An antibody Fv against a winged helix-turn-helix protein

We start with an antibody Fv sitting across the helices and strands of a winged helix-turn-helix domain-containing protein from Betaproteobacteria.

Target: MTAQNQFDPSDTTKGRQRATLYTDLRKGTVSTIHAREVLGIMSPAARIMELRRQGHKIVTRAARVVDAAGVSHRSAIYELIVGAA

Starting design: VH: DVQLQESGPSLVKPSQTLSLTCSVTGDSITYHSWSWIRKFPGNRLEYMGYVYYGGYFFYNPSLKSRISITRDTSKNQYYLDLNSVTTEDTATYYCANSTFSYWGQGTLVTVSA VL: DIVLTQSPATLSVTPGNSVSLSCRASQSIEDFLHWYQQKSHESPRLLIKYANYRASGIPSRFRGRGRGTRFRLSINSVETEDFGMYFCQQYNQEPYTFGGGTKLEIK

Computed backbone of the complex, before any changes:
Amino acid sequence: MTAQNQFDPSDTTKGRQRATLYTDLRKGTVSTIHAREVLGIMSPAARIMELRRQGHKIVTRAARVVDAAGVSHRSAIYELIVGAA
Amino acid sequence: DVQLQESGPSLVKPSQTLSLTCSVTGDSITYHSWSWIRKFPGNRLEYMGYVYYGGYFFYNPSLKSRISITRDTSKNQYYLDLNSVTTEDTATYYCANSTFSYWGQGTLVTVSA
Amino acid sequence: DIVLTQSPATLSVTPGNSVSLSCRASQSIEDFLHWYQQKSHESPRLLIKYANYRASGIPSRFRGRGRGTRFRLSINSVETEDFGMYFCQQYNQEPYTFGGGTKLEIK
Repeated sequence: MTAQNQFDPSDTTKGRQRATLYTDLRKGTVSTIHAREVLGIMSPAARIMELRRQGHKIVTRAARVVDAAGVSHRSAIYELIVGAA
Repeated sequence: DVQLQESGPSLVKPSQTLSLTCSVTGDSITYHSWSWIRKFPGNRLEYMGYVYYGGYFFYNPSLKSRISITRDTSKNQYYLDLNSVTTEDTATYYCANSTFSYWGQGTLVTVSA
Repeated sequence: DIVLTQSPATLSVTPGNSVSLSCRASQSIEDFLHWYQQKSHESPRLLIKYANYRASGIPSRFRGRGRGTRFRLSINSVETEDFGMYFCQQYNQEPYTFGGGTKLEIK
């Protein structure tokens, strides 16, 4: 981590996004769909990368989900491994 | 702490629909995936599917569109419907959360005439 | 579907001794494999996530290793509460599949 990243005006928004994402990851898996549509996080992969740099162990896997219209989508699924620092 | 509990009939006749409820406490079911798994006699486990936010889901193709997994967020419950059951659907049915860290205690459903 | 083959089907052990259980996948599943314990009349208990991470509350005598197609669960100094069924499960691709299990029993 560098001091420059701590003073970026958008960093307070990113900080809140990381905190929100972390809270949900402690409850269950979080998909890209969940992060964007429920949490309002437009770049979930970037927030996950930042959480990893903070020392959190987060596994990414791909999964298929089917929507109500029967259309299959691929989505990243994130899972926090608690206590694996 | 999250707790899951299955409920529903223990006996279902062939050709009927098997309907189970999973009641969840300690967390909201709204935003994470919520799964059904069953264990047949002889210790074979089968992942049946999950329901997810926004009407998204996954169903094991082996169930050939007989399966429906739905939810009621106001009751914090999700449901399994398995249509046109046969004796081969006799199993212990479990509900589980998205990380599989929490499982219900399981409910044995016997399909018999 | 990805087939998981567990061996041995039954493993007899005297408490205090160590054992190793095998799970082999029909194709690479990277490290997307979980291990479960299931005792009689209980629900499955998650032991190991993603091949080598112990789940919360799991004693350190349980250790997982492996990647690709070959995975092992080790139990150092087996205790009497460890007897029961052990299953592996893959999360690499749908449908998620389970192994046929290894029964760990007292010798």

Numbering is sequential along each chain. Heavy-chain CDR-H1 and CDR-H2 cover the target's helix around H34 and strand around V66, while CDR-H3 meets its loop at T29. The light chain lies over target R61, E79 and I81. All structures and outcomes here are computed, not measured, and real binding may differ. Each step mutates the best design so far, our template.

Step 1. Here is the binder carrying heavy-chain Y31F and T99H, which is predicted to underperform the template. The phenylalanine still rests on target H34 and V38 but loses a backbone hydrogen bond to H34. The histidine, like the threonine, lies against target G28 and E79. We cannot tell which mutation is responsible.

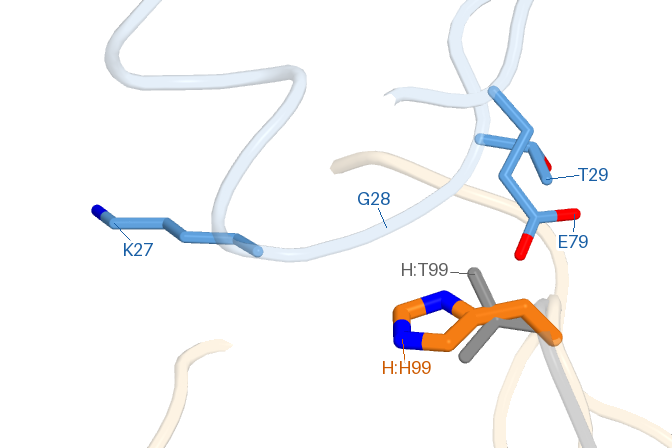
Heavy-chain T99H near target G28 and E79, with the old side chain gray, the new one orange and target residues blue. Dashes in these pictures mark polar contacts in a single prediction; a bond that most other predictions lack is treated as absent in the text.

Step 2. With heavy-chain Y52D and F57Y, predicted binding is enhanced. The small aspartate gives up the tyrosine's hydrogen bonds to target S31 and H34, while the new tyrosine keeps the phenylalanine's packing and backbone pairing with target V66. These contacts do not explain the gain. Both mutations enter the template.

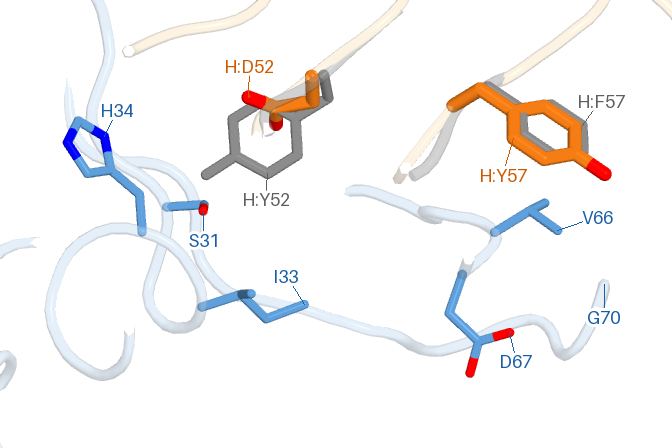
Heavy-chain Y52D and F57Y with target S31, H34 and V66.

Step 3. Built into the template, heavy-chain N97H loosens modelled binding. The asparagine in CDR-H3 only grazes target K27, whereas the histidine hydrogen-bonds to its backbone. Perhaps the ring is awkward for this short loop to accommodate; an extra bond alone guarantees nothing.

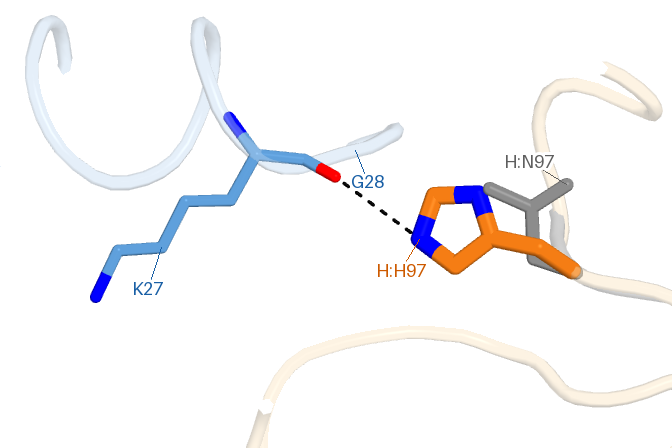
Heavy-chain N97H beside target K27 and G28.

Step 4. Light-chain N92F is expected to leave affinity about intact. Both side chains scarcely reach target A62, so the aromatic ring seems to have nothing to settle against. We keep the template.

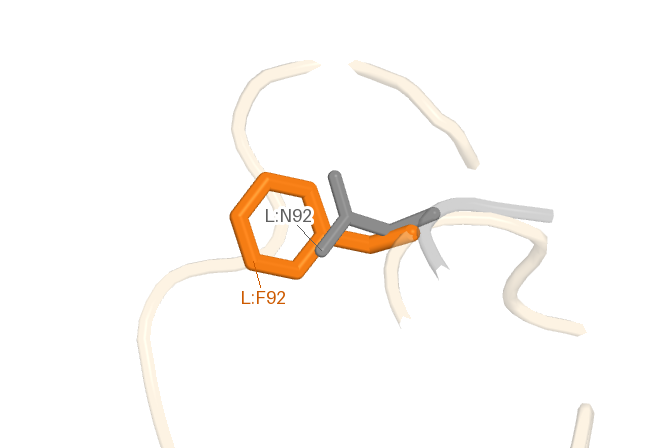
Light-chain N92F, with no target residue close enough to draw.

Step 5. Now the binder carries heavy-chain Y50P and G55W, and it roughly matches the template in predicted binding. The proline loses an already marginal contact, and the tryptophan reaches target D67 and A68. But heavy-chain Y57 loses its backbone pairing with target V66, so gains and losses may cancel. The template stands.

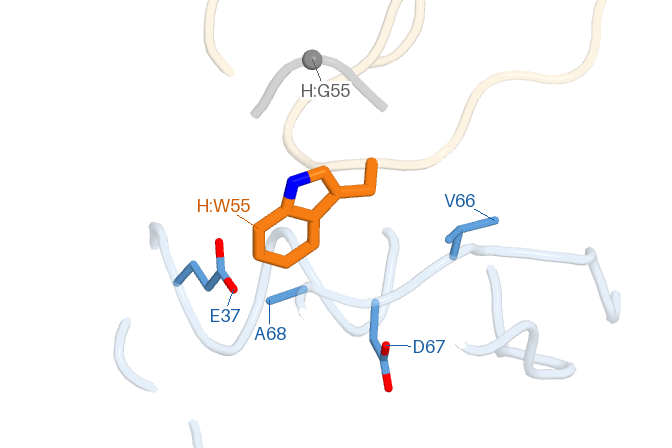
Heavy-chain G55W near target D67 and A68, with the old binder laid onto the new pose.

Step 6. For heavy-chain Y53K with light-chain E94Q, computed binding is diminished. The lysine leaves target E37 and V38 for H34 and a salt bridge with D24. The glutamine keeps a hydrogen bond to the target's R64 backbone but loses its packing there, along with the negative charge. The new salt bridge apparently cannot cover these losses.

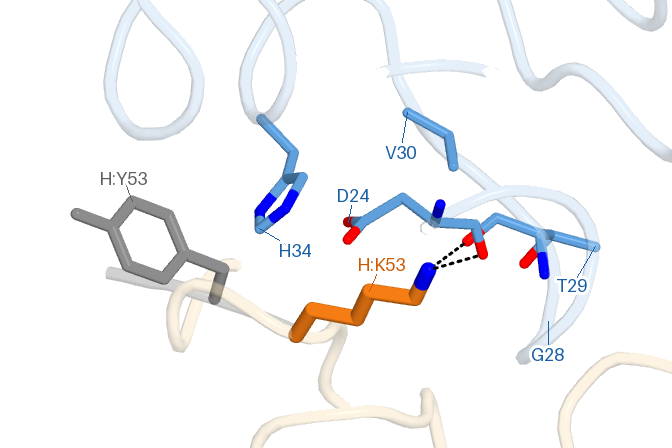
Heavy-chain Y53K near target D24 and H34, with the old binder laid onto the new pose.

Step 7. Introduced into the template, light-chain F32L roughly preserves predicted binding. The leucine stays against target R61 and lets go of V59, suggesting that CDR-L1 needs no aromatic ring here. We do not adopt it.

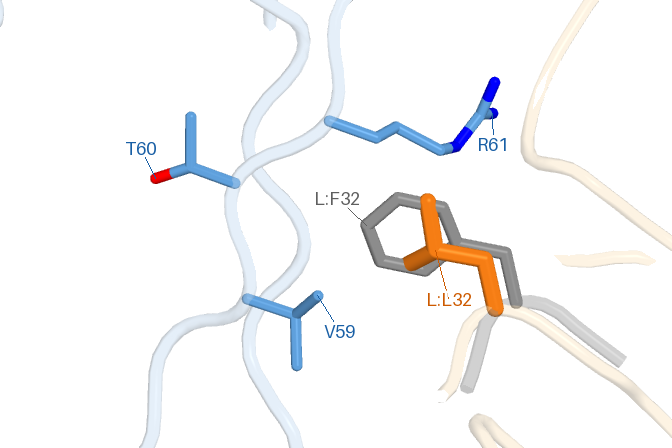
Light-chain F32L beside target V59 and R61.

Step 8. Heavy-chain D27Y and H32T are expected to lower affinity. The tyrosine meets target K27 as the aspartate did, but without a complementary charge. The histidine nestles among target D24, K27, G28 and H34, hydrogen-bonding to the D24 backbone, and the shorter threonine loses nearly all of that. Vacating this niche is the likelier cost.

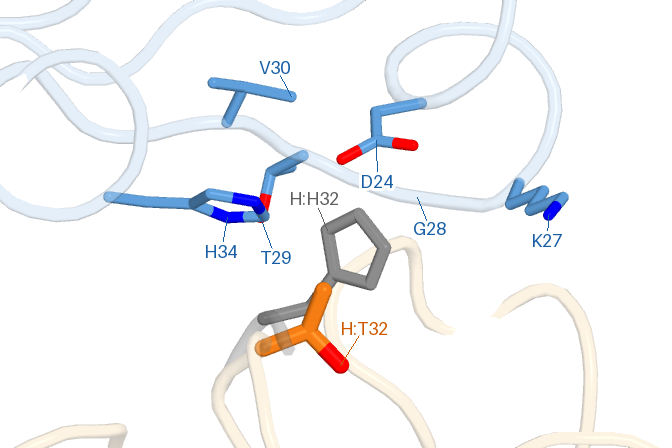
Heavy-chain H32T among target D24, K27, G28 and H34.

Step 9. Next comes the binder with light-chain F32Q and Y53W, predicted to perform about as well as the template. The glutamine largely withdraws from target V59 and R61. The tryptophan loses a hydrogen bond to target K57 but still covers K57, I81 and A84, so a broad ring may be what counts. The template is unchanged.

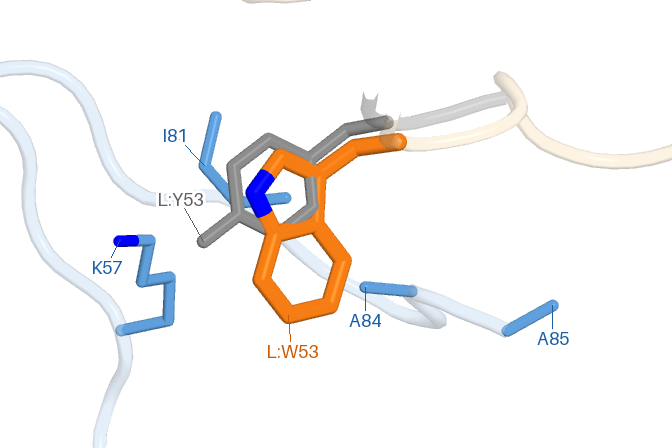
Light-chain Y53W against target K57, I81 and A84.

Step 10. With heavy-chain S33L, modelled binding improves. The serine hardly reaches target T29, whereas the leucine extends from CDR-H1 to target I77, plausibly burying hydrophobic surface. Heavy-chain D52 also gains a hydrogen bond to target S31. This becomes our template.

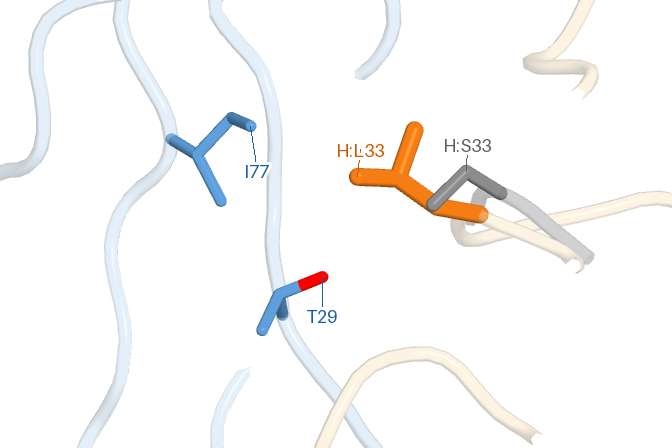
Heavy-chain S33L with target T29 and I77.

Step 11. Placed in the template, heavy-chain Y50F and light-chain Y53M weaken predicted binding. The phenylalanine keeps the contact with target V65. The methionine holds target K57 and I81 but misses A84, which fits a preference for a ring, although the heavy-chain hydroxyl has gone too.

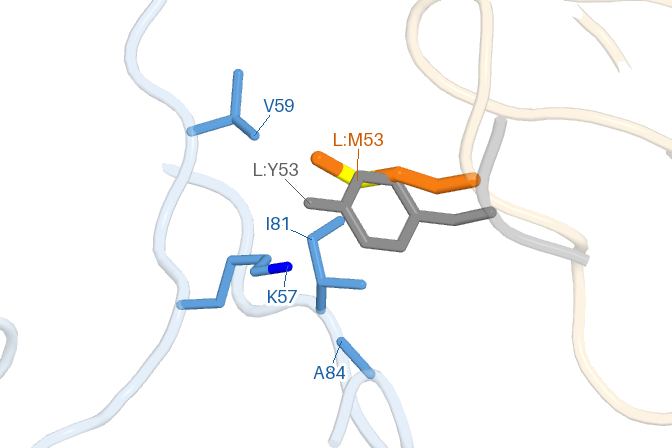
Light-chain Y53M near target K57, I81 and A84.

Step 12. Heavy-chain Y56R is expected to reduce affinity. The tyrosine lies across target I33, V65 and D67 and hydrogen-bonds to E37. Arginine keeps those neighbours and forms a salt bridge with E37, but heavy-chain L33 loses target I77. A flat ring probably suits this partly hydrophobic surface better than a flexible, charged side chain.

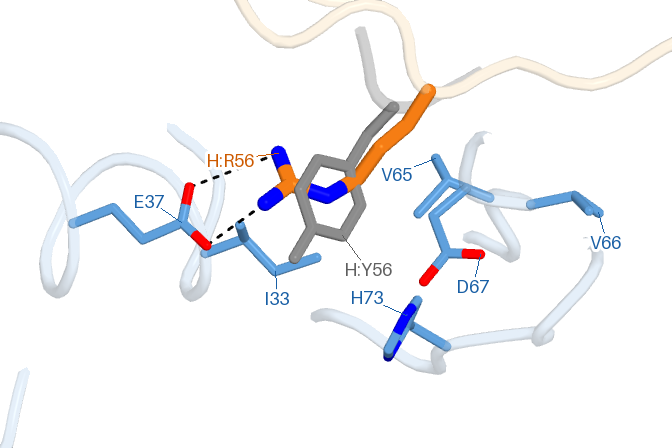
Heavy-chain Y56R among target I33, E37, V65 and D67.

Step 13. Take the binder carrying heavy-chain Y57W and light-chain Y53S, which falls far below the template in predicted binding. The tryptophan retains both packing and backbone pairing with target V66. The serine all but abandons target K57, I81 and A84. That exposed patch is the more evident explanation, though neither mutation is tested alone.

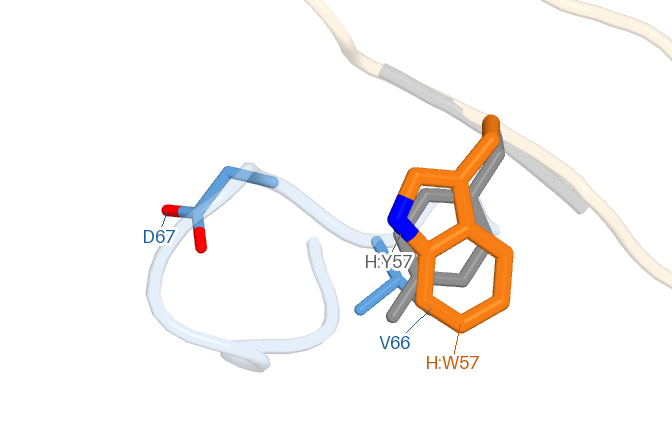
Heavy-chain Y57W beside target V66 and D67.

Step 14. For heavy-chain Y53P with light-chain F32K, computed binding is stronger. The proline trades target E37 for H34, keeps V38 and may stiffen CDR-H2, where heavy-chain Y56 now also reaches target V66 and H73. The lysine lies along target R61 despite their like charges, and loses V59. The credit cannot be divided, and both go forward.

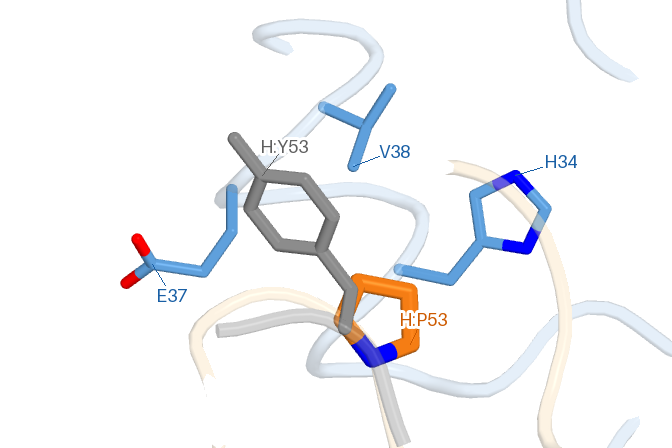
Heavy-chain Y53P against target H34, E37 and V38.

Step 15. Made in this template, the reversions heavy-chain L33S and Y57F loosen modelled binding. The serine cannot reach target I77, while the phenylalanine keeps the tyrosine's contacts with target V66. This agrees with step 10 on the value of the leucine.

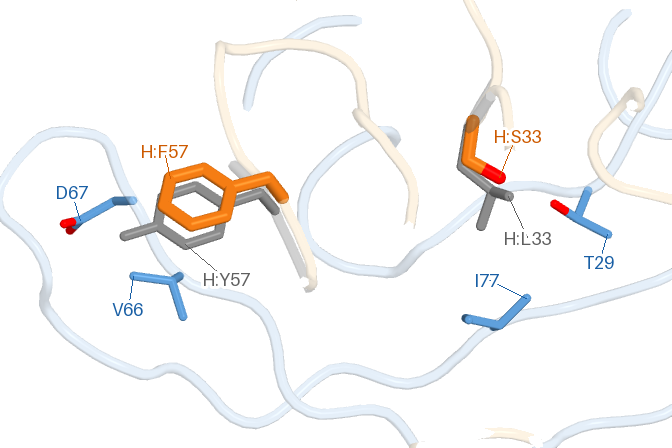
Heavy-chain L33S and Y57F with target T29, V66 and I77.

Step 16. Heavy-chain Y31V and S98T are expected to lower affinity. The valine touches target H34 but falls short of V38. The threonine keeps a hydrogen bond to target T29 but loses the serine's bond to its backbone, perhaps because branching restricts the fit. Either loss could matter.

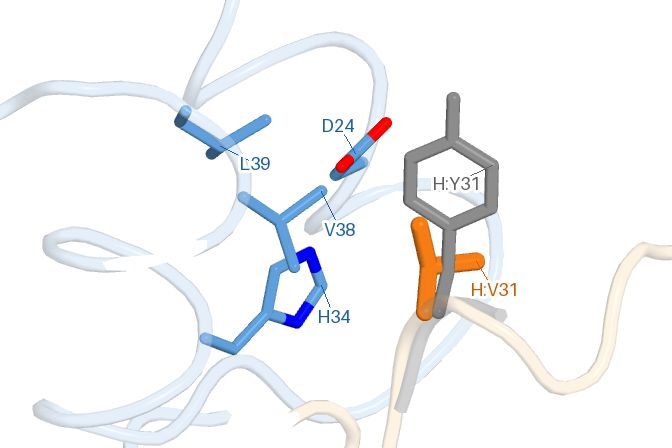
Heavy-chain Y31V near target H34 and V38.

Step 17. Here the binder carries light-chain Y50P and Y91I, and is predicted to trail the template. The proline retains target V59 and I81, but lacks the hydroxyl to hydrogen-bond with R61 and E79. The isoleucine barely reaches target R61, where the tyrosine rested. These charged target residues probably lose useful partners.

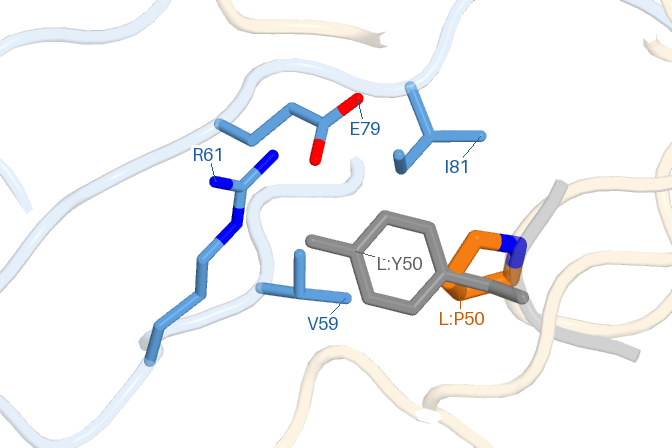
Light-chain Y50P with target V59, R61, E79 and I81.

Step 18. With heavy-chain L33A and light-chain Y96R, predicted binding drops sharply. The alanine loses target I77. The arginine replaces a tyrosine that only skims target R61 and I77, and brings a positive charge close to R61. Lost packing and repulsion may both contribute.

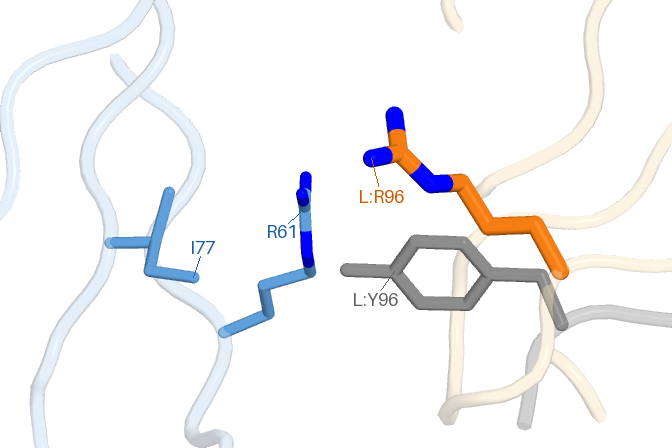
Light-chain Y96R near target R61 and I77.

The best design overall is the template from step 14, predicted to bind far better than the start, with a confidently modelled interface. It carries heavy-chain S33L, Y52D, Y53P and F57Y, and light-chain F32K.

Final design: VH: DVQLQESGPSLVKPSQTLSLTCSVTGDSITYHLWSWIRKFPGNRLEYMGYVDPGGYYFYNPSLKSRISITRDTSKNQYYLDLNSVTTEDTATYYCANSTFSYWGQGTLVTVSA VL: DIVLTQSPATLSVTPGNSVSLSCRASQSIEDKLHWYQQKSHESPRLLIKYANYRASGIPSRFRGRGRGTRFRLSINSVETEDFGMYFCQQYNQEPYTFGGGTKLEIK

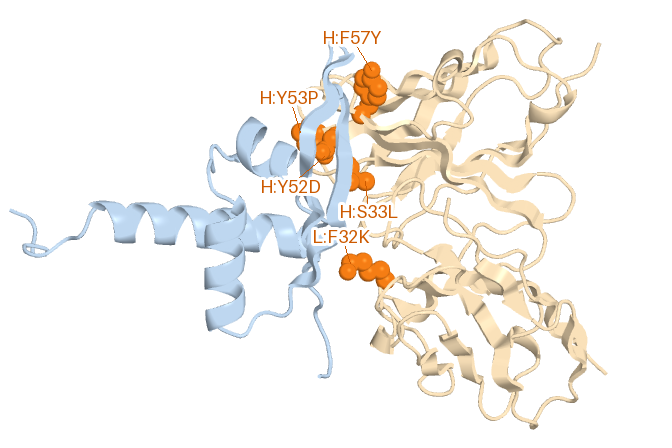
The final complex, with the target pale blue, the binder pale orange and side chains that differ from the start as orange spheres.

So what does this target want? On the heavy chain, the predictions favor leucine at 33 to reach target I77, the one gain isolated by a single mutation, and tyrosine at 56 across target I33 and V65. Less directly, they favor Y31 and a compact P53 against target H34 and V38, H32 in the niche beside target K27, small polar D52 and S98 at target S31 and T29, and Y57 paired with target V66.

On the light chain, they favor tyrosine at 50 to hydrogen-bond with target R61 and E79, alongside the K49 salt bridge to E79, and a broad aromatic ring at 53 over target K57 and I81. Light-chain position 32 appears tolerant, even of lysine.

The predictions argue against shrinking heavy-chain 32 or 33 or light-chain 53, putting histidine at heavy-chain 97, and pointing an arginine from light-chain 96 toward target R61. They also discourage trading a well-seated ring for a salt bridge.